Client: The target is Planctomycetota uS9, a protein of the small ribosomal subunit. Its sequence, possibly just one domain, is MVAVKKDKINGDALGTGRRKSSIARVRVRAGSGKVTINRKPLEAYFVNDQDREAIVQTLESCSVREAVDVLVRVHGGGTTGQAGAVRMGLARALVSFNEEHFHTLRDGDFLTRDSRMKERKKPGLRGARRGVQFSKR

My starting minibinder is SELLRMLRREIHRLDMLAAGVSNEIEETVGRKKAGIDPAARARRLAPLYARMAELFDMADETDERLEAAQ

Modelled complex:
């Protein structure tokens, strides 16, 4: 169900992301590669190359850079934190858009805590995941 | 500028609620527990997507109010 379909009510795949005090709402739909952040083009909003690349690389990792349009509203924190929040929200929305993206995004370190072998090898976790959120696989 | 602070606080509250729903969706999508069939998973996901869409719309509307107040 989720792997194939966008939200029937909205027509968009949705995702949220958080980094430090930044929170992003991300909408993804089929399109031509337009990325809009807070009503500005990506290049106008994130002028720092590193922040912009965090978002572009997420799209490129799923080979959808020119296949989807992305609309983002992001608040809080500084620009680097906001870029991280957007990256996370975009990754989540791309999974909602096509479940096949989950494996790619996890392996590409877009979900950072994707290290099931280190802290989770033991029977239980211990402080090692303080602050790390959401389930994964 | 009490209004601006109130609008920013409301956006934050709605964004936090949406983040919680997003986490539930991700858990539901990522679960492969034995016994969960596709139809049951779809029934659990439908209201979550609807709720997240509502929260996104409310937050976007509040964003519009914030921009208009500035």

What is the site like?

Consultant: It spans an arginine-rich sheet and the neighbouring helices and loops. Every structure and binding effect discussed here is a computational prediction, not a measurement. Each mutant is compared with the parent sequence, the best design up to that point.

Client: Binder A59, in helix 2, rests against target R25. Quick sanity check on A59→R: gain, loss, or wash?

Consultant: A large predicted loss. The binder adopts another pose, with R59 near target R39 and R73. Repulsion among arginines is the likely cause.

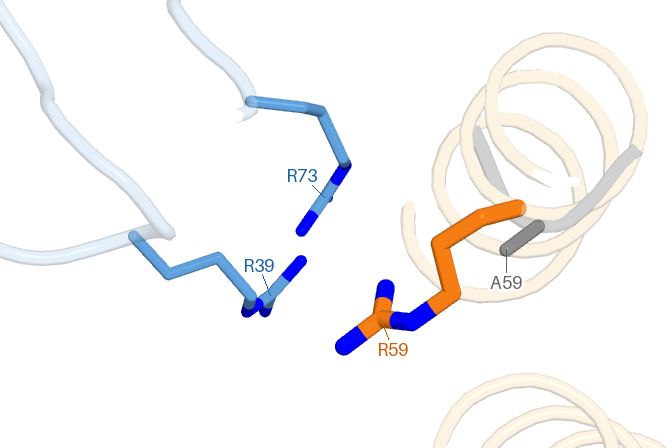
A59→R near target R39 and R73, with the old binder laid onto the new pose; old side chain gray, new orange, target residues blue. Each close-up shows one of several predicted models, with close polar atoms joined by dashes; some don't hold up in repeat predictions, and the text doesn't count them.

Client: Binder E27 and G30, in helix 1, make no lasting target contact. Rate E27→Y/G30→D: helps, hurts, or neutral?

Consultant: Neutral in prediction, so the parent sequence stays. Y27 finds no partner, and D30 meets target F102, though a carboxylate probably offers that ring little.

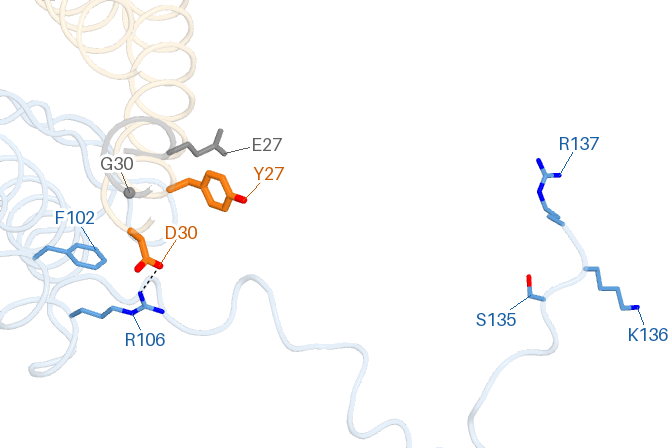
E27→Y/G30→D, with target F102, R106 and R137.

Client: In helix 1, D15 lies on target I23 and salt-bridges R25, while V29 grazes target E99. Could you tell me how binding shifts, if at all, with D15→Y/V29→K?

Consultant: Predicted binding shifts sharply downward, and no reliable pose emerges. Tyrosine may be too bulky there, but either replacement could be responsible.

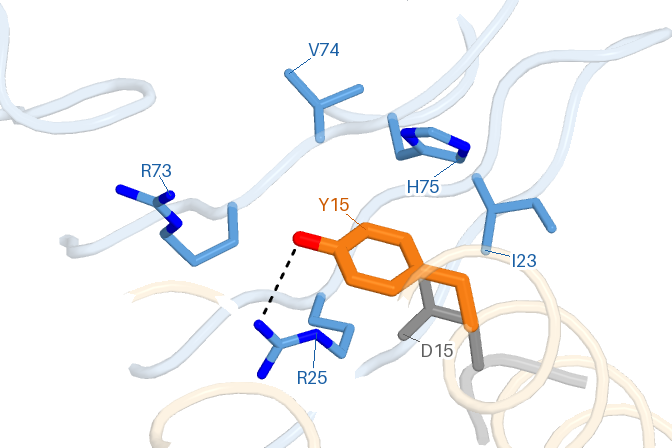
D15→Y, with target I23, R25 and H75.

Client: A50, in helix 2, has no regular target partner. Does A50→I enhance binding?

Consultant: No, it greatly reduces predicted binding and leaves the pose uncertain. The contacts don't explain this; isoleucine might disturb the binder's own packing.

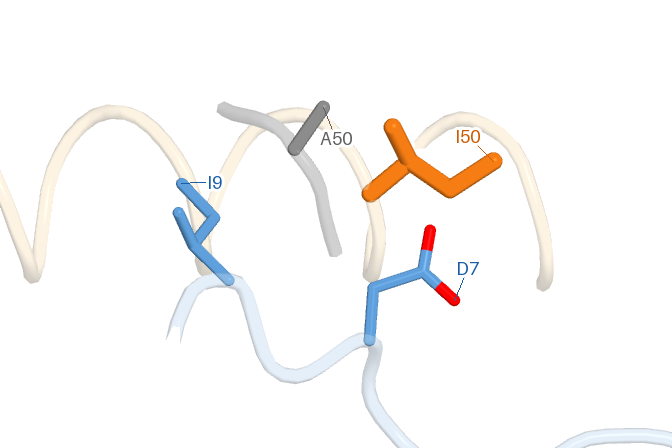
A50→I, with target D7 and I9.

Client: A18, in helix 1, just brushes target T16, and E27 is free. What's the verdict on A18→R/E27→K?

Consultant: Unfavourable, with much weaker predicted binding. In an altered pose, R18 hydrogen-bonds to target H75 but sits near R73, while K27 stays free. Extra positive charge plausibly suits this basic surface poorly.

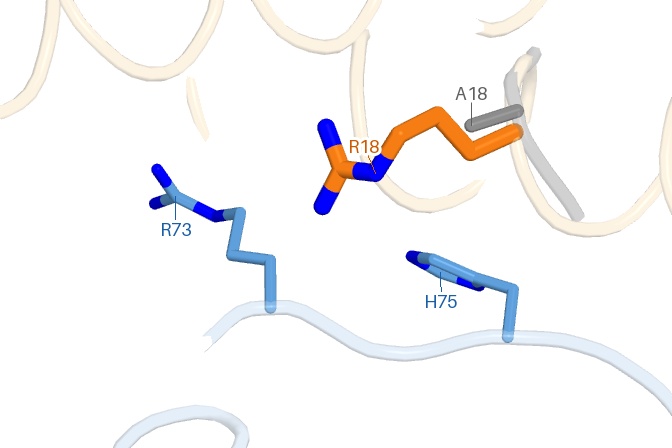
A18→R near target R73 and H75, with the old binder laid onto the new pose.

Client: D15 pairs with target R25, and K33, in helix 1, has no settled contact. Gain, loss, or wash for D15→N/K33→M?

Consultant: A predicted gain, making this the parent sequence. N15 still touches target I23 and hydrogen-bonds to R25, while M33 lies against target F102. Binder A19 also meets target R18. A neutral amide seems sufficient at 15, and methionine suits an aromatic neighbour, but their shares can't be separated.

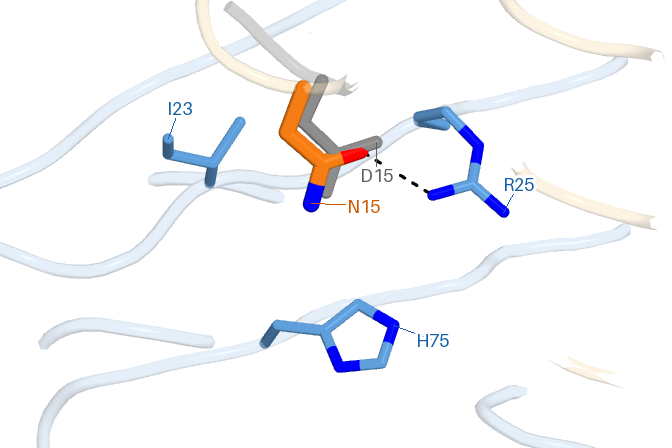
D15→N, with target I23, R25 and H75.

Client: A19, in helix 1, touches target R18. D63, in helix 2, salt-bridges target R25 and R73 and hydrogen-bonds to H75. Rate A19→L/D63→Y.

Consultant: It hurts predicted binding. L19 spreads over target T16, G17 and R18, but Y63 merely leans on R73, and binder E67 loses its bridge to that arginine. The lost charge pairing probably outweighs any added packing.

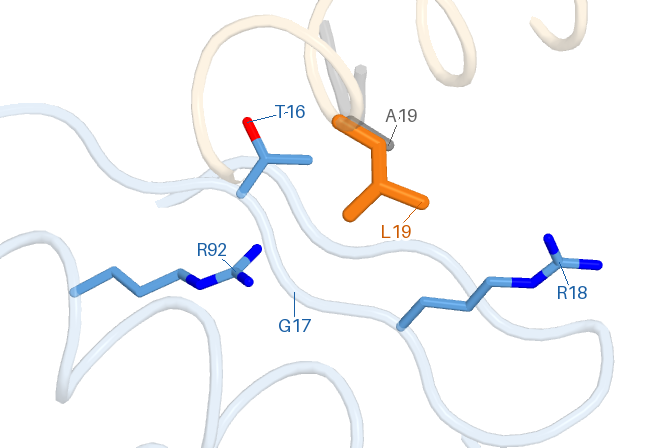
A19→L, with target T16, G17 and R18.

Client: V29 now touches target F102, and F56, in helix 2, covers target L14, G15, R25, V26 and R27. How does binding shift with V29→M/F56→I?

Consultant: Downward, by prediction. M29 reaches target E99 as well as F102, while I56 touches only L14, T16 and R25. Isoleucine may cover the sheet less well than a flat ring, though neither replacement is isolated.

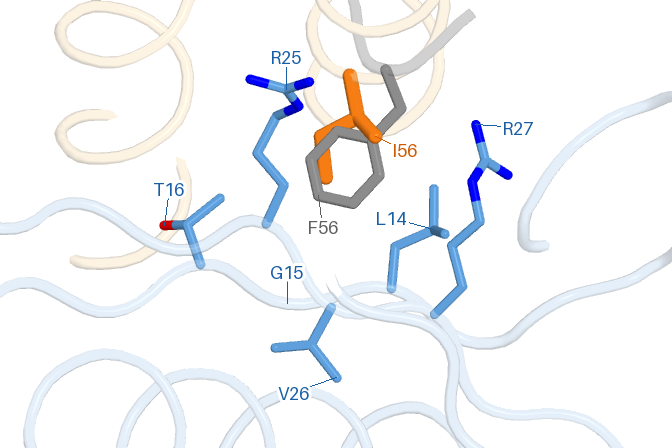
F56→I, with target L14, T16 and R25 to R27.

Client: D63 engages target R25, R73 and H75. Does D63→S alone enhance binding?

Consultant: No, predicted binding falls steeply. S63 hydrogen-bonds to target R25 and H75, but the salt bridges are gone. This position apparently needs negative charge, beyond mere polarity.

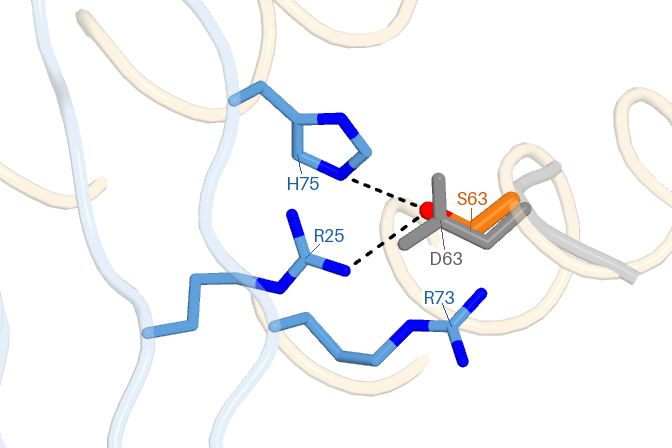
D63→S, with target R25, R73 and H75.

Client: A19 meets target R18, and E26, in helix 1, salt-bridges target R92 and touches R113. What's the verdict on A19→Y/E26→L?

Consultant: Favourable: predicted binding improves, and both replacements enter the parent sequence. Y19 lies along target T16, G17 and R18, and L26 nestles against target F102 and L111. Binder S22 gains a hydrogen bond to target R92, and binder Y49 to target S96. Together, the added packing and hydrogen bonds seem to repay the lost salt bridge.

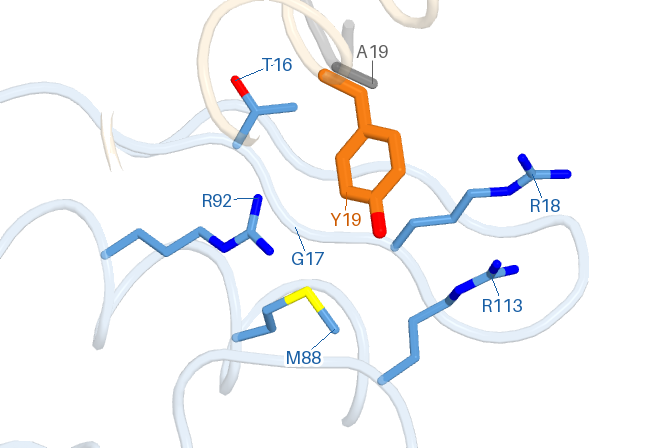
A19→Y, with target T16, G17, R18 and M88.

Client: In helix 2, M52 touches target L14, and E67 salt-bridges target R39 and R73. Quick check on M52→L/E67→N: gain, loss, or wash?

Consultant: A predicted wash, so neither is kept. L52 preserves the contact with target L14, while N67 only skims R39. The bridges from E67, near the binder's end, appear less important than those from D63.

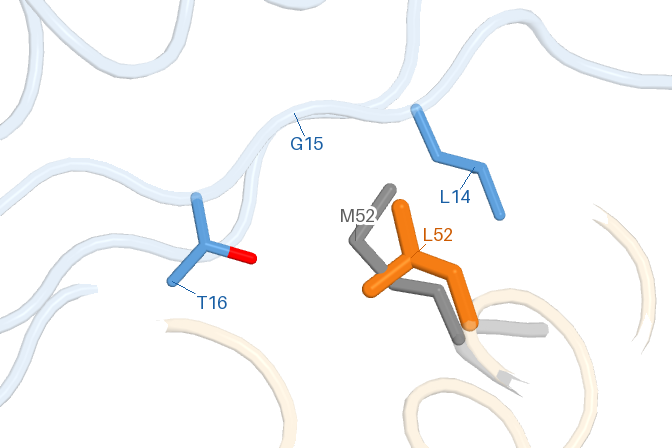
M52→L, with target L14, G15 and T16.

Client: F56 sits on target L14 and R25 to R27, and D63 holds R25, R73 and H75. Rate F56→Y/D63→M.

Consultant: It hurts badly in prediction, with no dependable pose. Losing the charge at 63 could be enough, as serine suggests, so tyrosine's own effect remains unknown.

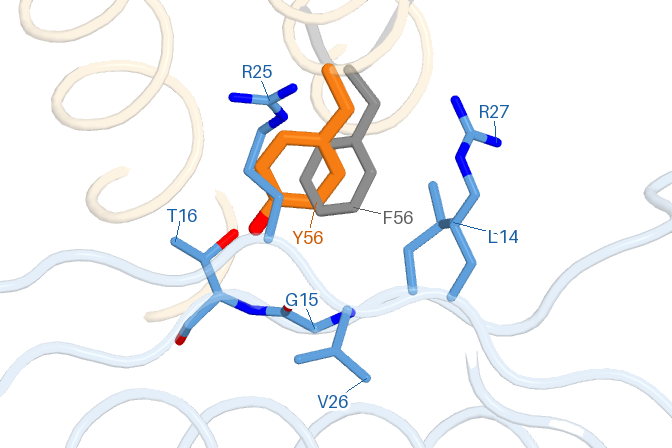
F56→Y laid onto the earlier design's pose, with target L14 and R25 to R27.

Client: Y49, in helix 2, touches and hydrogen-bonds to target S96. How does binding shift, if at all, with Y49→R?

Consultant: Predicted binding shifts upward, and this becomes the parent sequence. R49 retains those contacts and adds a salt bridge to target E99, which binder K32 and V29 now also engage. Positive charge probably works here because it faces an acidic spot on a mostly basic target.

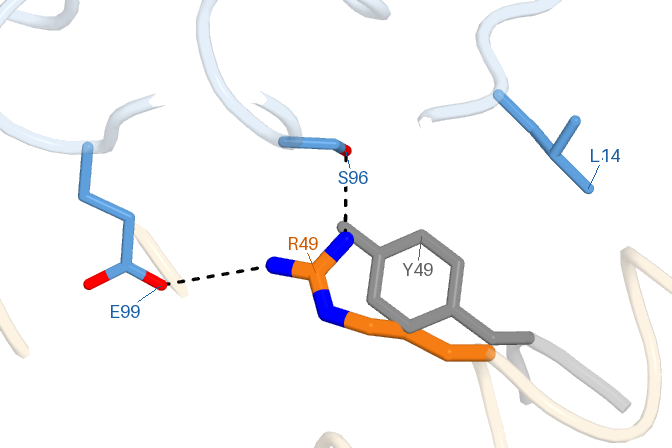
Y49→R, with target L14, S96 and E99.

Client: A18 skims target T16, and V29 lies against target E99 and F102. Does A18→P/V29→D enhance binding?

Consultant: No, it sharply reduces predicted binding. P18 still hardly reaches target T16. D29 touches target V95 but sits near E99, whose bridge to binder K32 disappears. Charge repulsion and a proline-strained helix are both plausible causes.

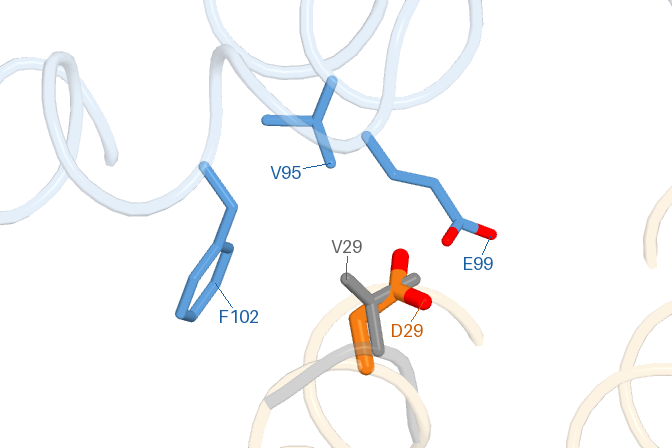
V29→D, with target V95, E99 and F102.

Client: N23, in helix 1, hydrogen-bonds to target R92, and M52 touches target L14 and G15. Your verdict on N23→E/M52→F?

Consultant: Unfavourable, with weaker predicted binding. E23 salt-bridges target R92 and F52 extends to T16, yet binder S22 loses its hold on T16, and binder K32 its bridge to target E99. The larger ring may crowd S22 out, though the pair leaves that uncertain.

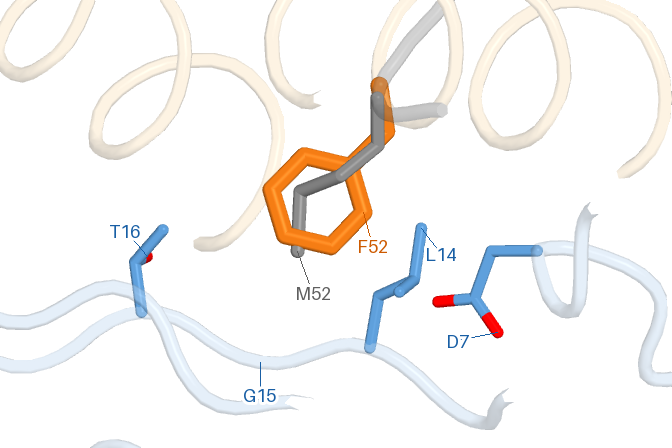
M52→F, with target L14, G15 and T16.

Client: L26 touches target F102 and L111, and E67 pairs with target R39 and R73. Gain, loss, or wash for L26→F/E67→Y?

Consultant: A predicted loss. F26 additionally reaches target R92, while Y67 just rests on R39. Binder V29 and M33 slip off target E99. Since the earlier mutant lacking E67 holds level, excess bulk at either position is a reasonable suspect.

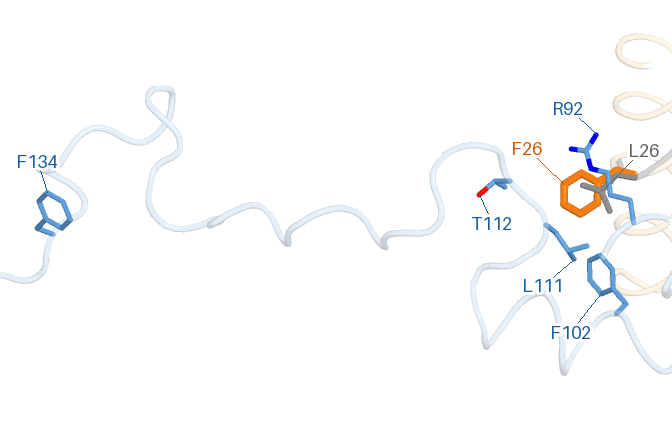
L26→F, with target R92, F102 and L111.

Client: A18 is at the fringe of target T16, and D60, in helix 2, salt-bridges target R25 and R27. Rate A18→D/D60→S.

Consultant: It hurts predicted binding severely. D18 hydrogen-bonds to target T16, but S60 scarcely reaches either arginine. Removing that acid is the likelier cause, although D18 may contribute.

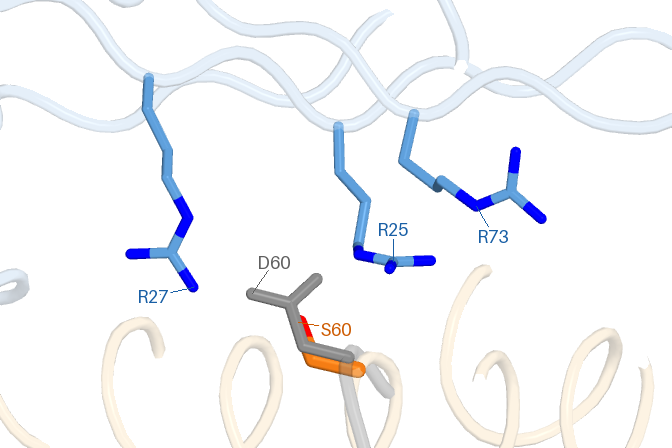
D60→S, with target R25, R27 and R73.

Client: M33 touches target E99, F102 and H103, and A59 sits against target R25. Which way does binding shift with M33→L/A59→K?

Consultant: Far downward in prediction, without a trustworthy pose. Like arginine at 59, lysine probably clashes with the target's positive charges. Leucine's part can't be judged separately.

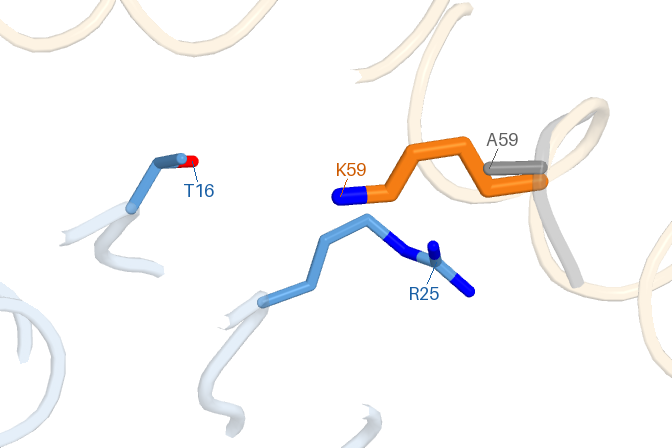
A59→K laid onto the earlier design's pose, with target T16 and R25.

Client: A18 grazes target T16, and A34, in helix 1, has no stable target contact. Does A18→V/A34→E enhance binding?

Consultant: No, it reduces predicted binding. V18 presses on target T16 and E34 finds no partner, while binder S22 loses its hydrogen bond to the T16 backbone and binder M16 leaves target I23. A larger residue at 18 may nudge helix 1 out of place.

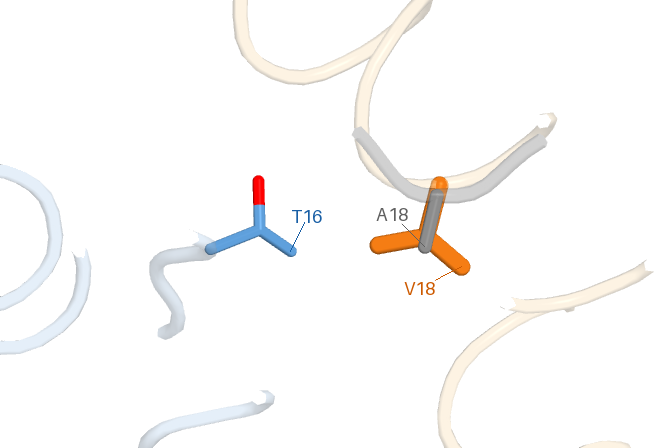
A18→V, with target T16.

Client: Which design comes out best overall?

Consultant: The one carrying D15→N/A19→Y/E26→L/K33→M/Y49→R. It has a confidently modelled interface and is predicted to bind far better than the start. Its sequence is SELLRMLRREIHRLNMLAYGVSNEILETVGRKMAGIDPAARARRLAPLRARMAELFDMADETDERLEAAQ

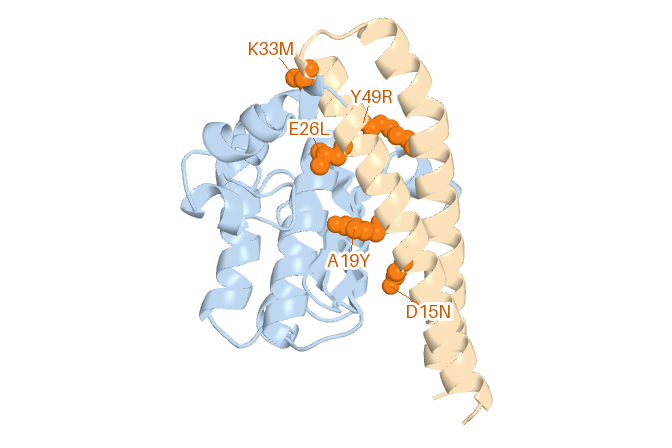
The final complex, with the target pale blue, the binder pale orange and side chains that differ from the start as orange spheres.

Client: So what does this target want from a binder?

Consultant: The predictions favor matching charge patch by patch. Binder D63 and D60 supply acids to target R25, R27 and R73, with the clearest evidence for D63, while E67 seems more dispensable. Arginine at binder position 49 suits target E99.

Around those charges, they favor well-fitted packing: binder F56 on the sheet, Y19 along target T16 to R18, and L26, V29 and M33 around target F102. Binder N15 and S22 supply hydrogen bonds to target R25 and T16. Most of these preferences come from paired replacements, so individual credit is tentative.

They disfavor positive charge at binder position 59, losing the acid at 60 or 63, an acid at 29 beside target E99, and isoleucine at 50. Alanine looks safest at 18, where every alternative, always paired with another replacement, fares worse. Above all, a new contact seems worth little if it displaces those already holding the binder.